Designing an antibody against a cupin domain

How can a binder grip a surface where acidic side chains and exposed backbone lie among aromatic rings and prolines? Polar groups need partners to replace the water they lose, while nonpolar ones need a close fit. Here an antibody Fv faces that problem on a cupin type-2 domain-containing protein. All structures and binding outcomes below are predicted, not measured.

Target: MKVIHPQDAQFFMDGPEVCRQYIATEKITFGTSTLLPGQTGGTDPGHGEGHEIFYCSRGHVAVFNRDSEKYYELREGDILLIEEGEPHQISNIGTETAVITWSCAPHA

Starting antibody: VH: QVQLQESGPGLVKPSQTLSLTCSFSGFSSITLAMDAGWIRQPSGKGLEWLAHIYLQDLKRYNPSLKSRLTISKDTSKNQVSLKITSVTAADTAVYFCAHYIVKRRRIDYWGQGTLVTVSS VL: DIQMTQSTSSLSASVGDRVTITCRASQSISKYLNWYQQKPGKAVKLLIYYSDVLASGVPSRFSGSGSGTDYTLTISSLQQEDFATYFCQQAYSYPWTFGQGTKLEIK

In silico complex, binder last:
């Protein structure tokens, strides 16, 4: 067992989206995305051989799939299943900081 | 400002081991240096992806070179290293280190490259 | 391994021209196609990923398109700083592979 602390996560920015990747093994990735009110994150092209989940840990977001041209709203506690190769982009449509927890399996 | 700097030997004799080091700066966390890898460009030829290494020591190698490649990290120094064993003239190239965002399927930052020549 | 082919190794153009550079994959790569710019003495720069998504800080005169096996990079109005070598790269499956490059030269 290992504890992964936030300061040990890999940070990257995708536009205004603050991403923290805590885990990246051959079997799974795990991390978080943070957006301030009104911000729209980067386009993720999708995970070609696996699934991804979004868990809305805080706030209110819309997730856009540019291939289907559909939006999916998530409120705190909601989960979105993202299937193989589905592109997605997160917008914070609420009035507070949004946090999305994500995980891919297997690793992309 | 994110910066990547390659360090290498310049000249290596055939059959020896080529060792390269990449130093990262401008990242907010030492763990950012671990999502990195290596690409090379032989003179007058295209780019060839070699290897990369992730946070929990996930390593991926180009299958055509895997038996000769070792990628490693030193998080205390913000460094990623590559070793290529049993080098030949075919290993003469400019070697680039790069920062990968594999979750976004892209290579975000590249170093300027360091030339390594394999010559007797 | 997926082979990436840029059929044109060198292309001559003038400032203000519209330029198109092509890239073909040996199999469908589902838009997991990136474009990079290489200049002598400079770090390689990401221009476009996922076929047509512009990387942060890249001028809007750059655009990408394509699907399946055929992809293009377009510069709508060529600037002096755009003379460089351009590489496509597939990120569909490992090993990630690159095209051989297209050198864009001043006419």

Numbering is sequential along each chain. Antibody residues are marked heavy or light, and unmarked residues are the target's. Each design mutates the incumbent, the best antibody so far.

How does a design fare with heavy S to W at position 28, light Y to E at 49 and light D to Y at 52? It is predicted to fare worse. Heavy W28 rests on F11, but light E49 loses the hydrogen bond to the T43 backbone, and light Y52 trades a salt bridge with R66 for a hydrogen bond and packing. The pose also shifts, making blame hard to assign.

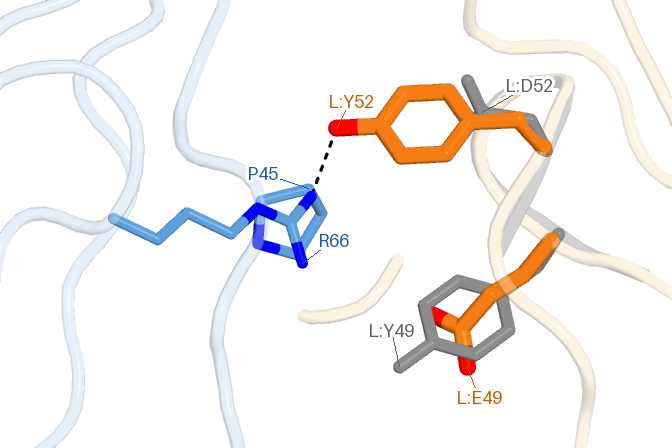
Light D to Y at 52 and Y to E at 49 near P45 and R66, with the old binder overlaid on the new pose, old side chains gray, new ones orange and target residues blue. In every panel, a dashed line is a polar contact in that particular model; only those that persist from model to model count as bonds in the text.

Is light Y to E at position 49, with light V to L at 53, better, worse or the same? Worse, by prediction. The original residues both meet T43, and the mutant cannot be placed reliably. Both designs with light E49 fall behind, perhaps because a carboxylate is unwelcome near D44.

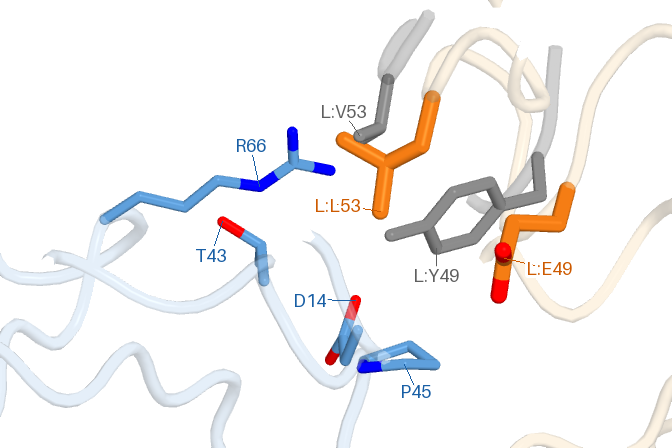
Light V to L at 53 and Y to E at 49, with T43, P45 and R66.

What is expected of heavy I to R at position 30, L to I at 32 and A to S at 33? Probably improved binding, and this becomes the incumbent. In CDR-H1, heavy R30 has no steady partner, heavy I32 gives up packing against F11, and heavy S33 only brushes the target. The benefit may be indirect: heavy D35 gains a hydrogen bond to Q21, and heavy R60 a salt bridge with E26.

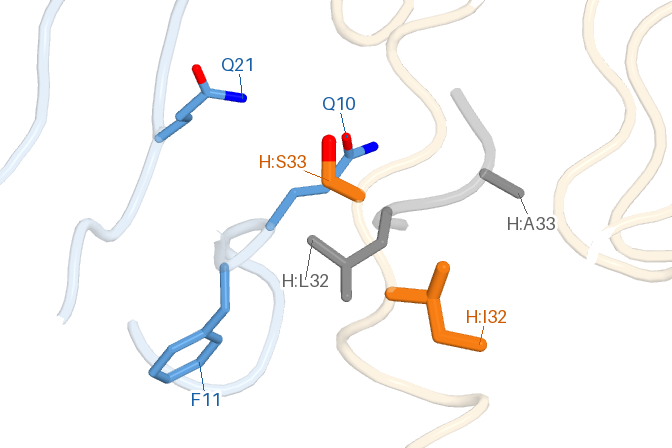
Heavy A to S at 33 and L to I at 32 near Q10, F11 and Q21, with the old binder overlaid on the new pose.

Where does heavy Y to K at position 54, with Q to D at 56, stand? Level with the incumbent in the prediction, so neither is kept. In CDR-H2, heavy K54 loses the tyrosine's packing against A24, while heavy D56 gains a hydrogen bond to that residue's backbone. The two may cancel.

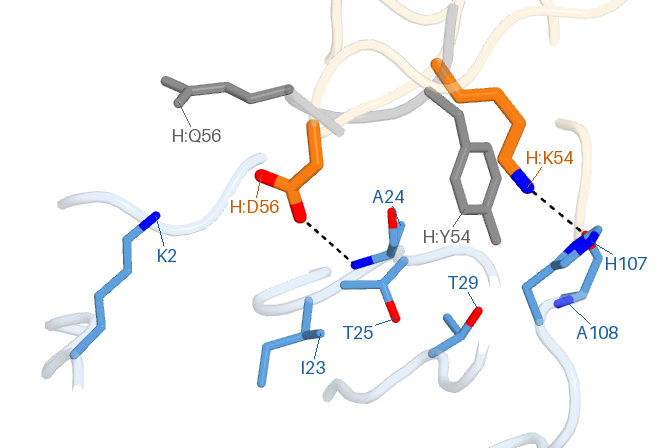
Heavy Q to D at 56 and Y to K at 54, with A24, H107 and A108.

Would heavy T to K at position 31, with Q to D at 56, bind better or worse? Neither; predicted binding is about the same, and the incumbent stays. Heavy T31 holds F11 through packing and a backbone hydrogen bond, whereas lysine skims Q7 through F11. Heavy position 56 only grazes K2 either way. Elsewhere, a new hydrogen bond from light Y50 to D67 may offset the lost E26 salt bridge.

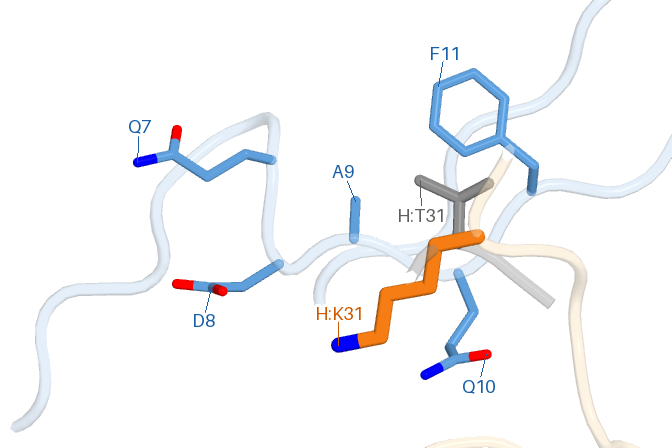
Heavy T to K at 31 beside Q7 through F11.

How does heavy Q to D at position 56, with V to P at 102, fare? It is predicted to fare worse. Heavy D56 bonds to the backbone of A24 and T25, and heavy P102 in CDR-H3 just grazes A108, as valine does. Heavy R60, however, loses its links to E26 and H107, which may outweigh the gains.

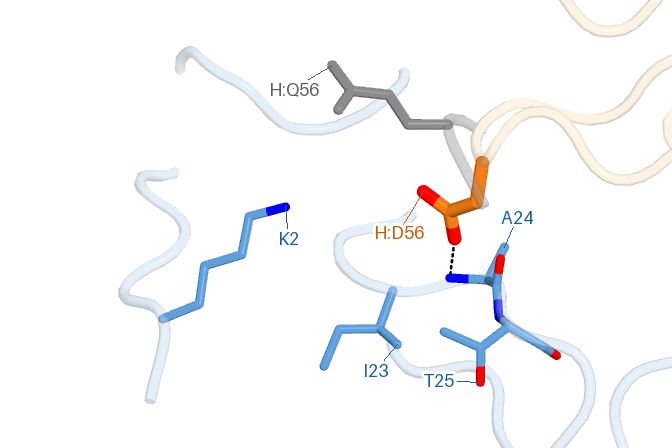
Heavy Q to D at 56, with K2, I23, A24 and T25.

Is heavy L to N at position 55, with R to Q at 105, better, worse or the same? Far worse, by prediction, with no dependable pose. In the incumbent, heavy L55 lies against Q21, I23 and A24, while heavy R105 covers P45 and bonds to the G46 backbone. Polar asparagine and shorter, uncharged glutamine may be poor substitutes.

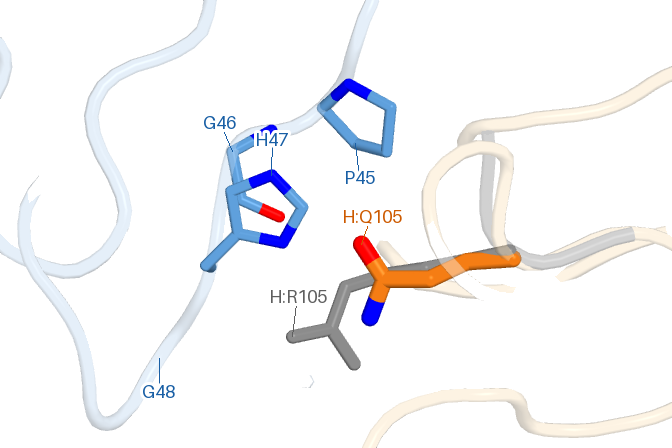
Heavy R to Q at 105 beside P45 through G48.

What is expected of heavy T to L at position 31, S to L at 33 and K to W at 103? Probably much diminished binding, and the pose is uncertain. Heavy K103 ordinarily pairs with D44 and E52 while leaning on W102. Tryptophan cannot form those salt bridges, though the leucines could also disturb the fit near F11.

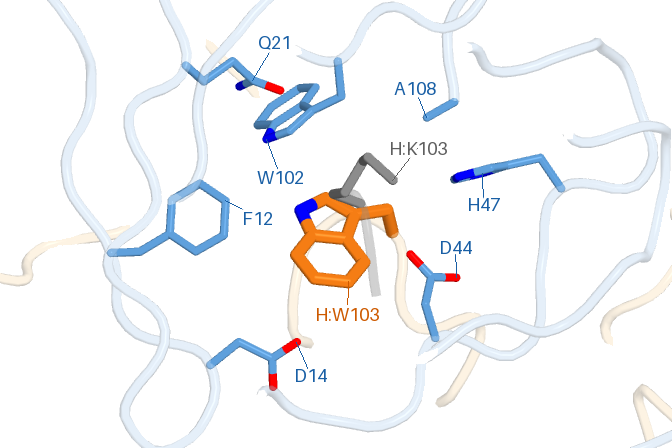
Heavy K to W at 103, with F12, D44 and W102.

Where does heavy R to K at position 30, with T to I at 31, stand? Behind the incumbent in predicted binding. Heavy K30 adds only glancing contact with Q7 and A9. Heavy I31 still lies against F11 but loses the backbone hydrogen bond. Lysine at heavy 31 loses it too without a net penalty, so the contacts do not fully explain this result.

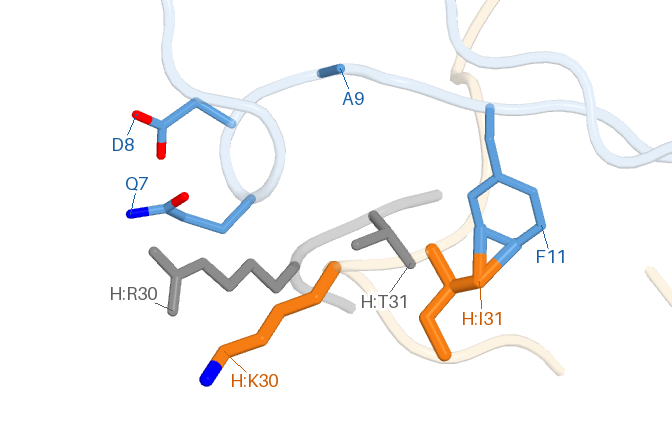
Heavy T to I at 31 and R to K at 30, with Q7, A9 and F11.

Would heavy D to Y at position 35, with R to A at 60, bind better or worse? Far worse, the prediction says, and it gives no trustworthy placement. Alanine cannot reproduce the bonds from heavy R60 to E26 and H107, and tyrosine may crowd the spot where heavy D35 bonds to Q21.

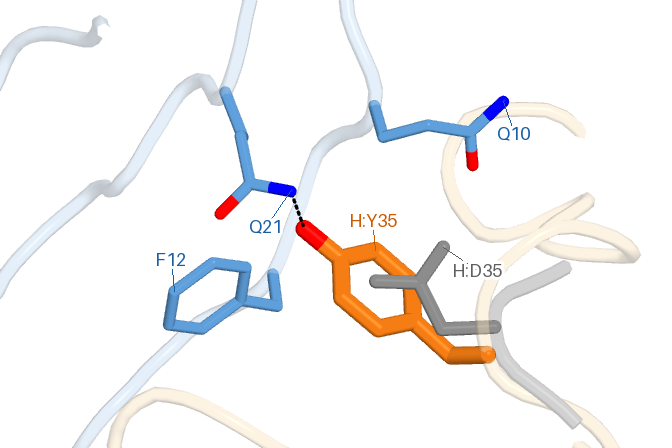
Heavy D to Y at 35, with Q10, F12 and Q21.

How does heavy T to K at position 31, with Y to K at 54, fare? It is predicted to fare better and becomes the incumbent. Heavy K31 leaves F11 to skim Q7, D8 and A9, heavy K54 keeps the packing against A24, and heavy Q56 gains a bond to the A24 backbone. Extra positive charge may suit this acidic surface. Each lysine only ties when paired with heavy D56, so neither earns the credit alone.

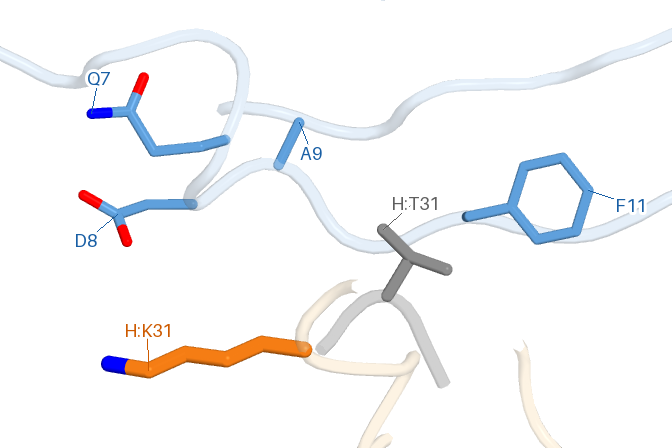
Heavy T to K at 31, with Q7, D8, A9 and F11.

Is heavy K to M at position 103, with R to F at 105, better, worse or the same? Far worse in predicted binding. Heavy M103 lies against H47 and W102 but forfeits the salt bridges to D44 and E52, and heavy F105 leaves P45 for H47 and A108. Nonpolar packing apparently cannot replace charge pairing here.

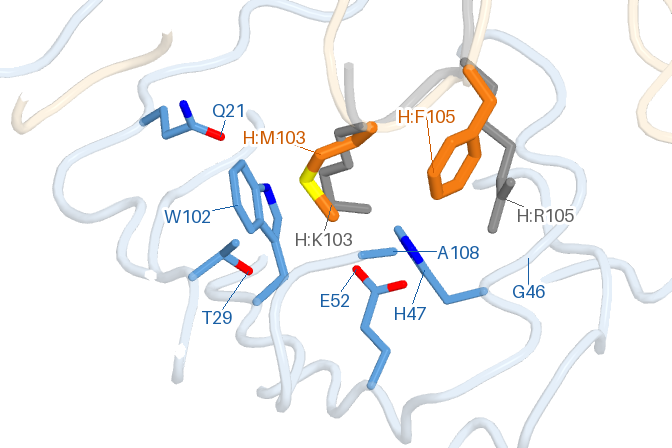
Heavy K to M at 103 and R to F at 105, with H47, E52, W102 and A108.

What is expected of heavy S to A at position 33, L to P at 55 and R to L at 106? Probably much diminished binding, with no reliable pose. The mutations replace heavy S33 against Q10, heavy L55 against Q10 and Q21 through I23, and heavy R106 paired with D14. Lost packing, lost charge or a loop distorted by proline could each contribute.

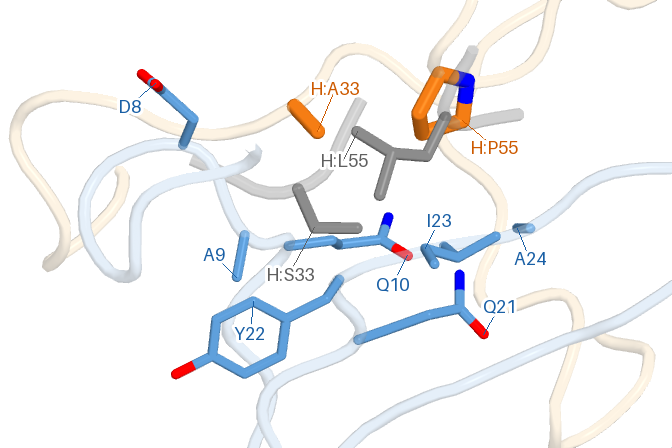
Heavy L to P at 55 and S to A at 33, with Q10 and Q21 through A24.

Where does a design stand with heavy S to D at position 33, heavy R to S at 105 and light Y to W at 50? Far behind the incumbent, by prediction, and its placement is unclear. Heavy R105 and light Y50 both cover P45, a fit that a much smaller and a larger side chain may spoil. Replacing the serine beside Q10 also adds negative charge facing an acidic target.

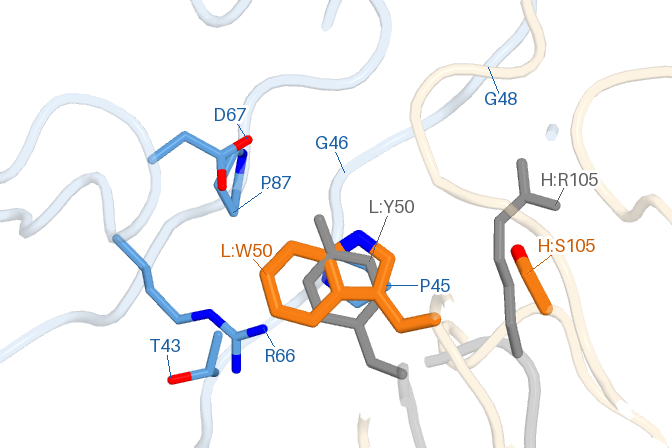
Light Y to W at 50 and heavy R to S at 105, with P45, R66 and P87.

Would heavy V to P at position 102, with light A to L at 55, bind better or worse? Better, by prediction, and both are carried forward. Where valine only grazes A108, heavy P102 now sits against F12. Light position 55 has no steady target contact before or after, while light K31 gains a salt bridge with D67. Proline may steady CDR-H3, but it also appears in a losing design with heavy D56, so any benefit seems to depend on context.

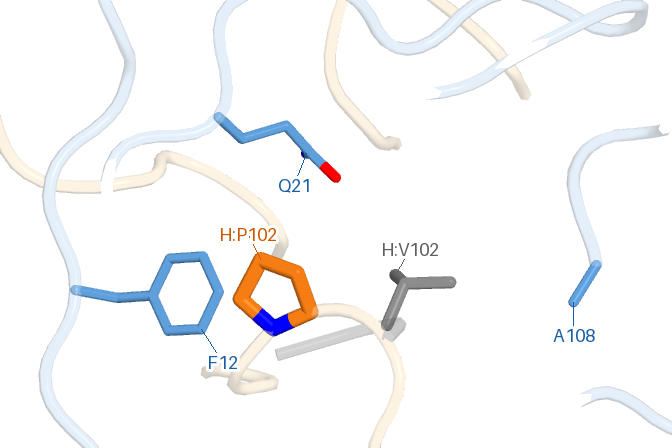
Heavy V to P at 102, with F12, Q21 and A108.

How does light Y to D at position 49, with Y to F at 50, fare? It is predicted to fare far worse. Light D49, in the framework, loses hold of T43. Light F50 keeps P45 but loses P87 and, lacking a hydroxyl, the hydrogen bond to D67. Salt bridges to D14 and D67 also disappear, suggesting that the tyrosines support a wider network.

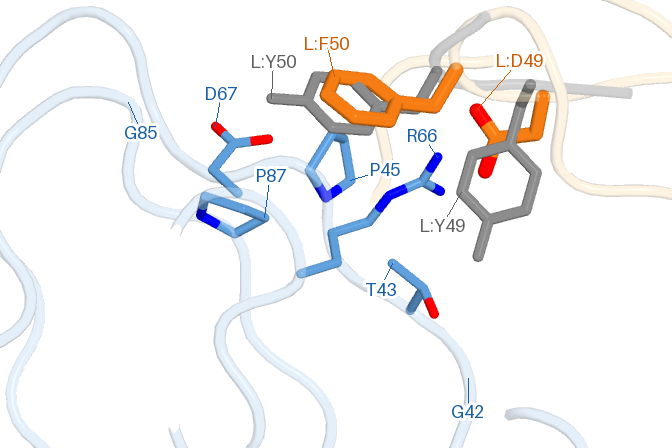
Light Y to F at 50 and Y to D at 49, with T43, P45, D67 and P87.

The best design overall carries heavy R30, K31, I32, S33, K54 and P102, plus light L55. It is predicted to bind far better than the start, with a confidently modelled interface.

Final antibody: VH: QVQLQESGPGLVKPSQTLSLTCSFSGFSSRKISMDAGWIRQPSGKGLEWLAHIKLQDLKRYNPSLKSRLTISKDTSKNQVSLKITSVTAADTAVYFCAHYIPKRRRIDYWGQGTLVTVSS VL: DIQMTQSTSSLSASVGDRVTITCRASQSISKYLNWYQQKPGKAVKLLIYYSDVLLSGVPSRFSGSGSGTDYTLTISSLQQEDFATYFCQQAYSYPWTFGQGTKLEIK

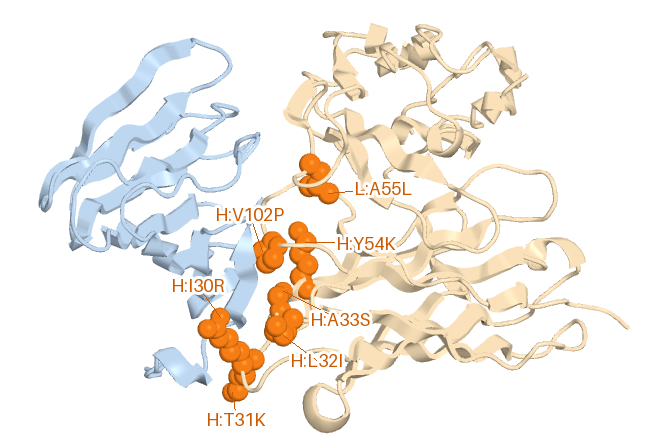
The final complex, with the target pale blue, the antibody pale orange and side chains that differ from the start as orange spheres.

The predictions favor a positively charged CDR-H3: heavy K103 pairs with D44 and E52, heavy R104 with D14 and D44, and heavy R106 with D14, while heavy R105 covers P45. Further salt bridges join heavy K31 to D8, heavy R60 to E26, light K31 to D67 and light D52 to R66.

They also favor nonpolar side chains at heavy 55, against Q10 and A24, and at heavy 101 and 102, against F12, with the CDR-H1 backbone bonded to F11. Tyrosines at light 49 and 50 supply both packing and hydrogen bonds, to T43 and D67 respectively. Because mutations come in groups, individual roles remain inferences, but the designs argue against removing CDR-H3 charges, replacing heavy L55 or heavy R60, and putting an acid at light 49.